The target is a response regulator receiver domain-containing protein from Sphingobacteriaceae.

Target sequence: MEIAIFENEFRAIKTSFDGFNLLYFDNKLEYKVFPSSQDFGDLKNLSDYAYVIIDIDLSIKSTLDGFQLLEEMKRLELDSMKIMILTGHIAIKDRLKALNLPDYPIIPKPISLTKIKDAFDFYGLSL

Starting binder: SAPLPGETPEERARRRKRKFMRQLRIFLAEVRELLAAADPGAVTLREQLRVLIATTESMLAEASQ

In silico complex, binder last:
Amino acid sequence: MEIAIFENEFRAIKTSFDGFNLLYFDNKLEYKVFPSSQDFGDLKNLSDYAYVIIDIDLSIKSTLDGFQLLEEMKRLELDSMKIMILTGHIAIKDRLKALNLPDYPIIPKPISLTKIKDAFDFYGLSL
Amino acid sequence: SAPLPGETPEERARRRKRKFMRQLRIFLAEVRELLAAADPGAVTLREQLRVLIATTESMLAEASQ
């Protein structure tokens, strides 16, 4: 099962994802990590992923920031995918509403095993 | 994850290291709590948790050097 992760500093959070993968997905999650939006290429191919995790605080070197990425996904009719937002900011829900985007589950920073599990539970954990 | 305004490359590296070590400590505390709460008869789960603890402790030891 492939998941797409837009995060420029994945090393810092990899341990929590590895623990989650082992304990709840039998190590069957395969992460594809993209430090920037342009590293992914053609965003239409996101439809091949079971989950999409977006660090809303993507690097300024990313062609699209996290909200611009979400808006581009909406334009491509990918906004109904199982998207989770990784963020250290508190006003994300208001911004999603203002952009007419779904109320995606939030993984608040500092991330933890429990916070990752809670976000996946929103979409129903499944192997 | 972005550099802070006026931050030198050395300052950024130290901040990233502190964030990494904080993440490892959060994870370690969670896995230790899961092990303490685990059914004594849940052999496979307990073994998985012990491996995660040992791996995380090793990563913390290396990062602190």

All structures and outcomes here are computed by a model, and none has been measured in an experiment.

The first mutant is T44S, which removes a methyl group from a residue in the binder's second helix that has no steady contact with the target. The mutation is predicted to diminish binding, and the starting design is kept. The model can no longer place the binder with confidence, a result that the contacts of T44 do not explain.

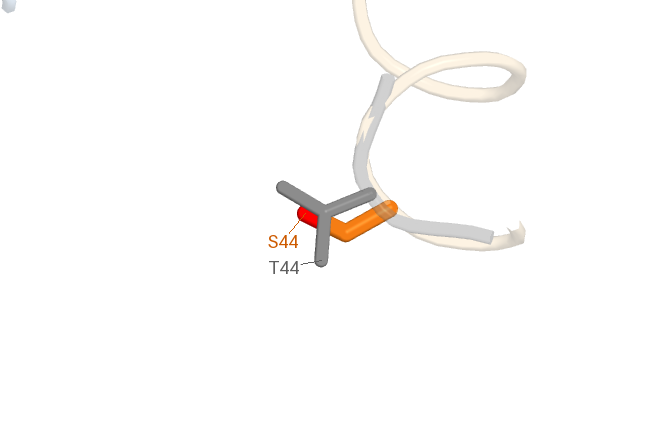
T44S overlaid on the earlier pose, with the old side chain gray and the new one orange; target residues, blue in these close-ups, are too distant to appear. Here and below, any dashes link polar atoms that lie close in one sampled model; the description keeps to bonds found in a majority of the models.

L4R puts a positive charge in the binder's N-terminal loop, where L4 makes no lasting contact with the target. Predicted affinity is higher, and this mutant becomes the best design so far. R4 also stays clear of the target, but the binder's F27 gains a contact with target L113. Any benefit is probably indirect, perhaps a small shift in how the first helix sits.

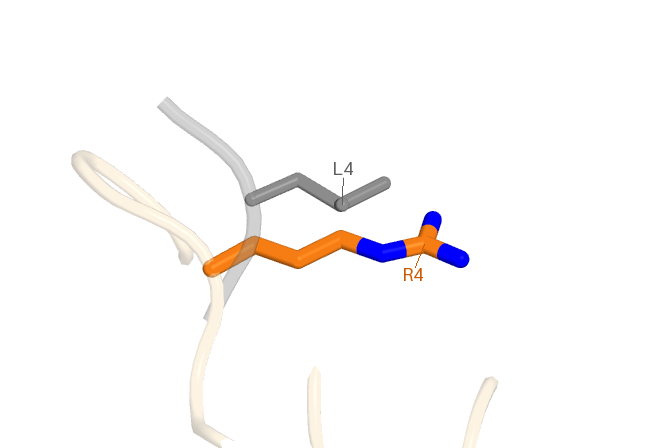
L4R, with no target residue near enough to draw.

A42E adds a negative charge to the loop between the binder's helices, replacing an alanine that is not part of the interface. The calculation favors it, and E42 is carried forward alongside R4. The glutamate finds no steady partner, while the binder's A2 and P3 now rest against target I60. These contacts may contribute, but it is unclear how a residue so far along the chain would bring them about.

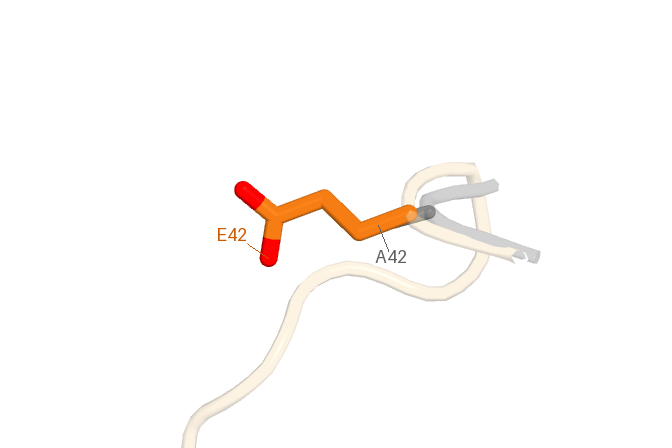
A42E, with no target residue within drawing distance.

I26V shortens a side chain in the first helix that lies against target P110 and S112. The mutation is predicted to destabilize the complex severely and is dropped. No reliable pose emerges for the mutant. Valine keeps the branched shape of isoleucine but has one carbon fewer, so the likely problem is reach: it may leave a gap against the proline ring.

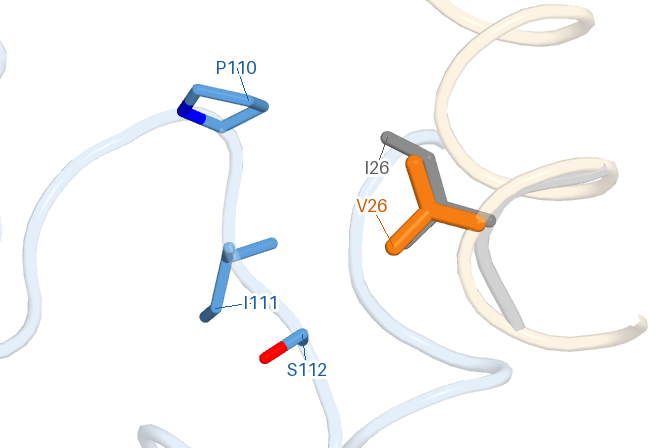
I26V beside target P110, I111 and S112.

In the second helix, L52 touches target G19, L22 and L23, and L52Y replaces it with a larger aromatic residue. By the model, this mutant is far less likely to bind, so leucine stays. The binder's placement becomes uncertain. A glycine flanked by leucines offers a shallow, nonpolar surface, which plausibly accommodates leucine better than a wide, rigid ring.

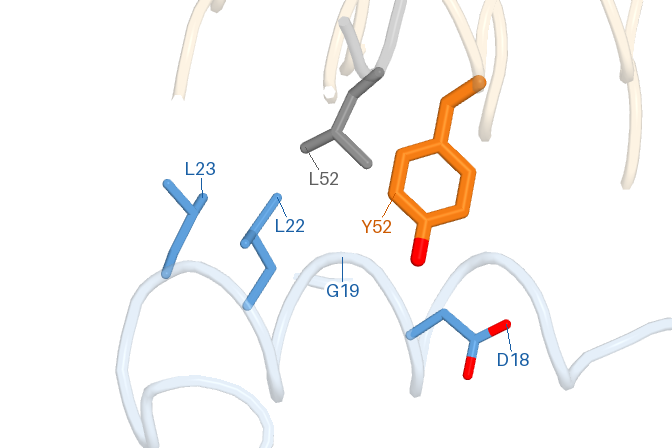
L52Y with target D18, G19, L22 and L23.

A2I enlarges the N-terminal alanine that rests against target I60. Predicted affinity is essentially unchanged, and the mutation is not adopted. I2 touches target D57 instead, and the binder's S1 gains a backbone hydrogen bond with target N8. The loop seems able to exchange one set of contacts for another at little cost or gain.

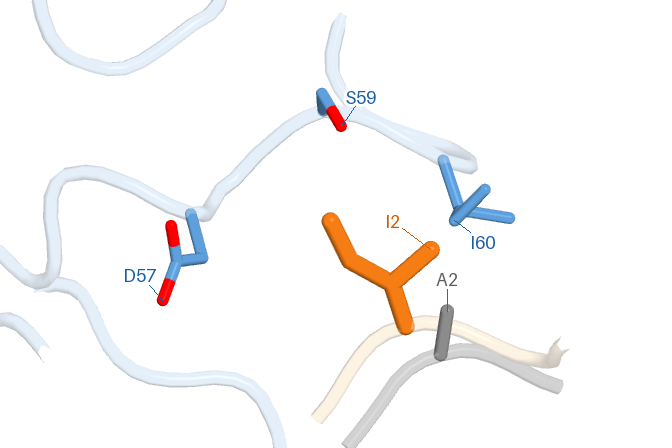
A2I near target D57, S59 and I60.

The neighboring P3 also touches target I60, and P3M swaps its rigid ring for a flexible chain. The calculation is indifferent, and the best design so far keeps its proline. M3 has no steady contact, and the binder's A2 lets go of I60 too. Since both losses pass without a penalty, contact with I60 probably contributes little and is a weak explanation for the earlier gain from A42E.

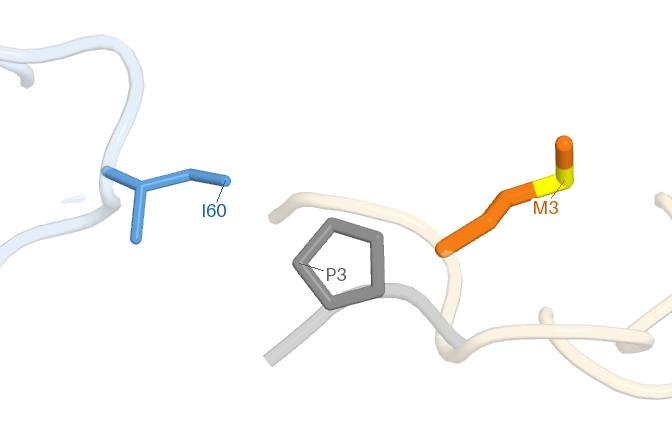
P3M next to target I60.

E30, in the first helix, lies against target S112 and L113 and forms hydrogen bonds with the side chains of S112 and T114 and the backbone of L113 and T114. E30Q keeps its size but exchanges the carboxylate for a neutral amide. Predicted affinity is much lower, and the mutant is set aside. The model cannot settle on a pose. Backbone NH groups and hydroxyls can together cradle a carboxylate, whose oxygens both accept hydrogen bonds. Glutamine loses the charge and turns one acceptor into a donor, which probably spoils that match.

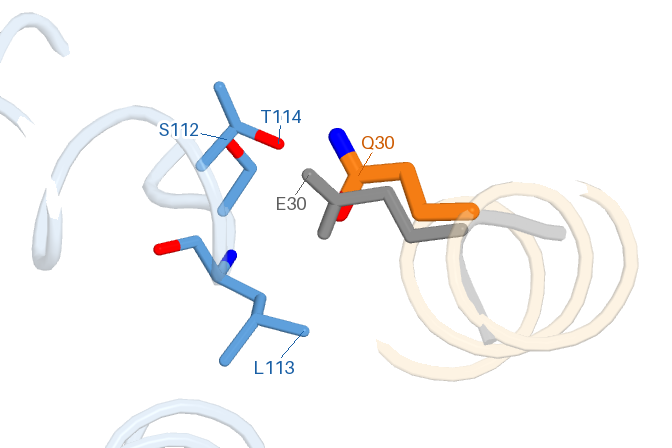
E30Q overlaid on the earlier pose, with target S112, L113 and T114.

E30G removes the same side chain altogether, along with the groups that engage target S112, L113 and T114. It is strongly disfavored by the calculation, and E30 remains. Again there is no trustworthy pose. Glycine may also loosen the helix, but glutamine suits helices well and fares badly too, so the missing carboxylate is the simplest explanation for both results.

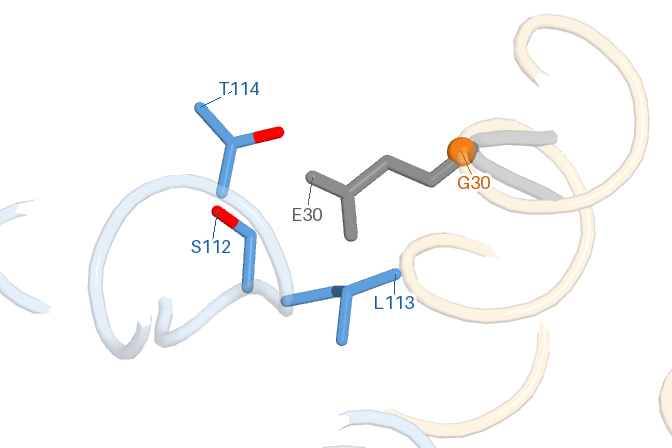
E30G overlaid on the earlier pose, with target S112, L113 and T114.

F20K replaces a ring in the first helix that lies against target R11 with a positively charged chain. This is predicted to diminish binding sharply, and the mutation is discarded. The model loses confidence in where the binder sits. An aromatic face can pair well with arginine, through both close packing and attraction to its charge, whereas lysine gives up that surface and probably adds repulsion.

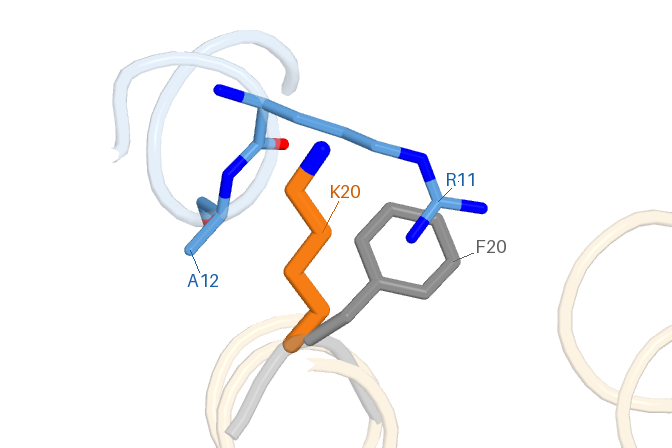
F20K overlaid on the earlier pose, near target R11 and A12.

R12H alters a residue of the first helix that only grazes target E9. The mutant is less likely to bind, by the model, and is not kept. H12 makes no steady contact, and the binder's P3 leaves target I60, although P3M suggests that this loss matters little. A shorter, mostly neutral histidine may give up some attraction to E9, but so faint a contact makes this explanation tentative.

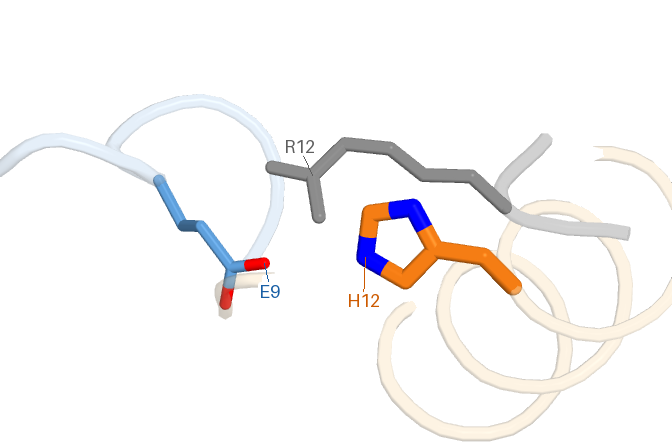
R12H near target E9.

A2E places an acidic side chain where the binder's alanine touches target I60. Predicted affinity stays about level, so A2 is retained. E2 lies against target S59 and hydrogen-bonds to its side chain and to the backbone of S59 and I60, while the binder's P3 loses I60. New hydrogen bonds need not bring a net gain: in an exposed loop, they may only repay the cost of displacing water and restricting the chain.

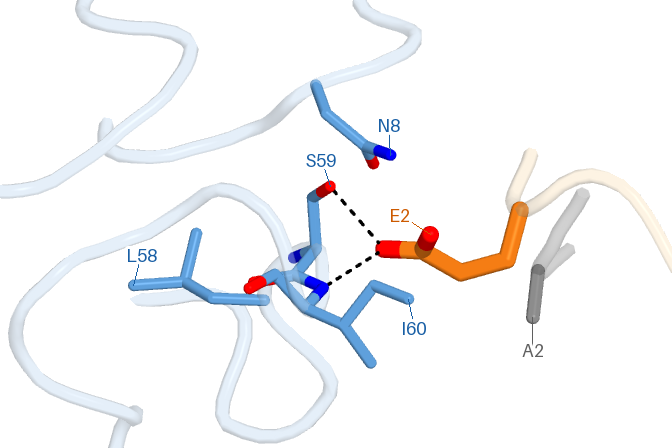
A2E among target N8, L58, S59 and I60.

F27, in the first helix, covers target T15, S16 and G19 and reaches L113. F27L keeps the position hydrophobic but makes it smaller. The mutation is predicted to destabilize the complex greatly, and phenylalanine stays. The mutant has no dependable pose. The small side chain of S16 and the absence of one at G19 leave room for a broad ring, and leucine probably cannot fill that space.

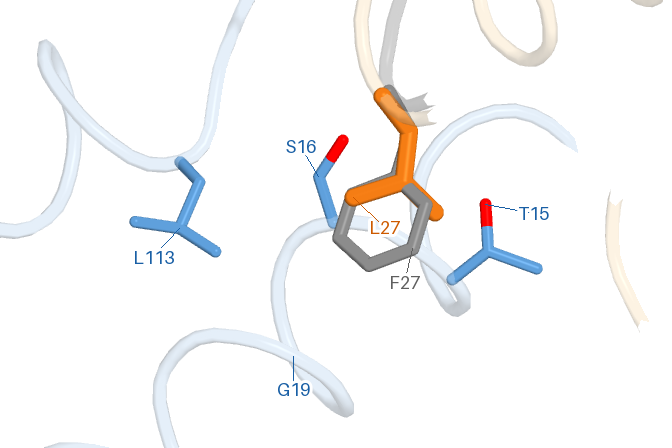
F27L with target T15, S16, G19 and L113.

L52F returns to the leucine that meets target G19, L22 and L23, this time with a ring that has no hydroxyl. Predicted affinity falls a long way, and the best design so far is unchanged. F52 touches G19 and L22 but trades L23 for D18. Elsewhere, the binder's M59 gains target T15, and its A2 loses I60. With both aromatic residues disfavored, the ring's bulk and shape are a likelier cause than tyrosine's hydroxyl, and the ring may nudge the second helix out of position.

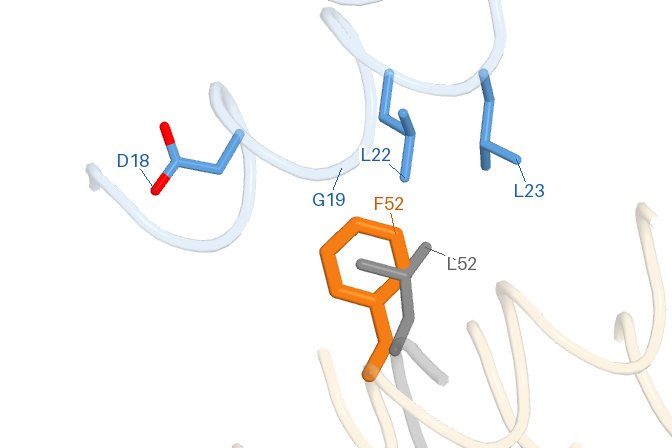
L52F with target D18, G19, L22 and L23.

F20Y adds a hydroxyl to the binder ring that lies against target R11. It is predicted to boost binding and joins R4 and E42 in the best design so far. Y20 keeps the contact with R11, with no new hydrogen bond evident, and the binder's A2 slips away from target I60. Tyrosine preserves the aromatic face that lysine lacked, and its polar edge may be better suited to a charged neighbor, though the contacts alone do not show why it wins.

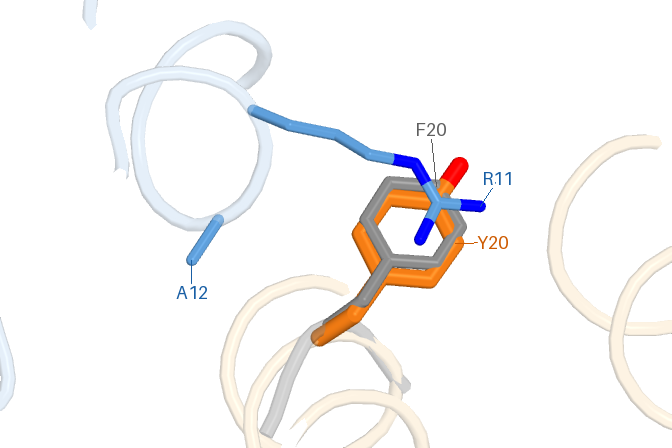
F20Y beside target R11 and A12.

A2I is now tested in the design carrying Y20, where A2 has no steady contact with the target. It is predicted to leave binding much as it was and is not carried forward. I2 again touches target D57. Getting the same result in both backgrounds suggests that extra hydrophobic bulk offers little here.

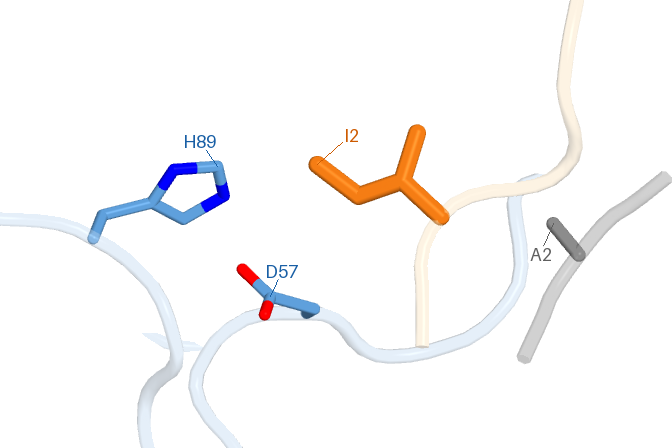
A2I near target D57 and H89, with the earlier binder overlaid on the new pose.

R22E reverses the charge of a residue in the first helix that touches target P110. The calculation neither favors nor disfavors it, and R22 is kept. E22 has no steady contact. The arginine's contact with P110 therefore looks dispensable, in contrast to the apparent need for I26 beside the same proline.

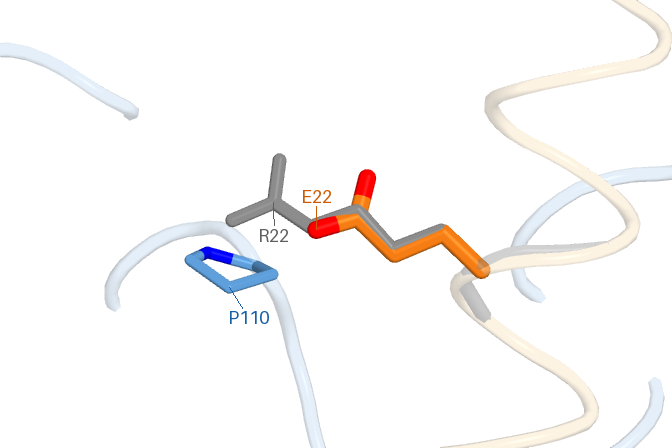
R22E near target P110.

The best design overall carries L4R, A42E and F20Y. It has a confidently modelled interface and a much higher predicted affinity than the starting design.

Final sequence: SAPRPGETPEERARRRKRKYMRQLRIFLAEVRELLAAADPGEVTLREQLRVLIATTESMLAEASQ

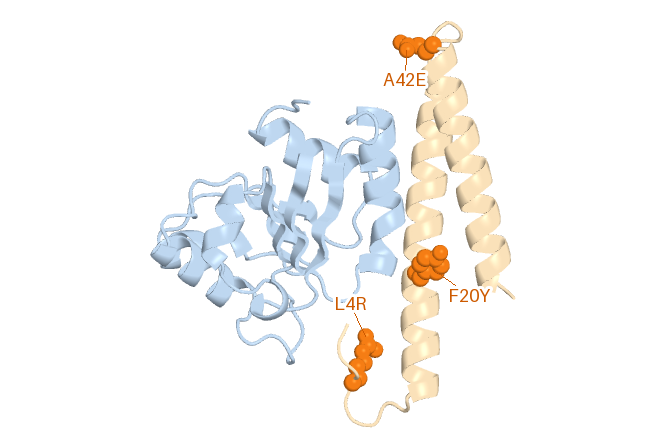
The final complex, with the target pale blue, the binder pale orange and the side chains that differ from the start shown as orange spheres.

Against this target, the predictions favor a closely fitted first helix. Binder position 30 needs a carboxylate facing the hydroxyls and backbone of target S112 to T114. Position 27 calls for a broad ring over target T15, S16 and G19, and position 26 for the full reach of isoleucine toward target P110 and S112. Position 20 prefers an aromatic residue against target R11, with tyrosine the best of those tried. On the second helix, position 52 favors leucine against target G19, L22 and L23.

Other modelled contacts surround these, although no mutant tests them. The binder's R16 and K19 form salt bridges with target E9, and its Q23 hydrogen-bonds to the backbone of target I111. Binder L24, Q48 and L49 meet target T15, L22 and L23, respectively.

Binder positions 2, 3 and 22 tolerate the changes tried, while R4 and E42 are favored without any steady contact of their own. The calculations argue against shrinking I26 or F27, removing the carboxylate of E30, putting lysine at position 20 or introducing an aromatic ring at position 52. Less strongly, and for less clear reasons, they also favor leaving the binder's R12 and T44 as they are.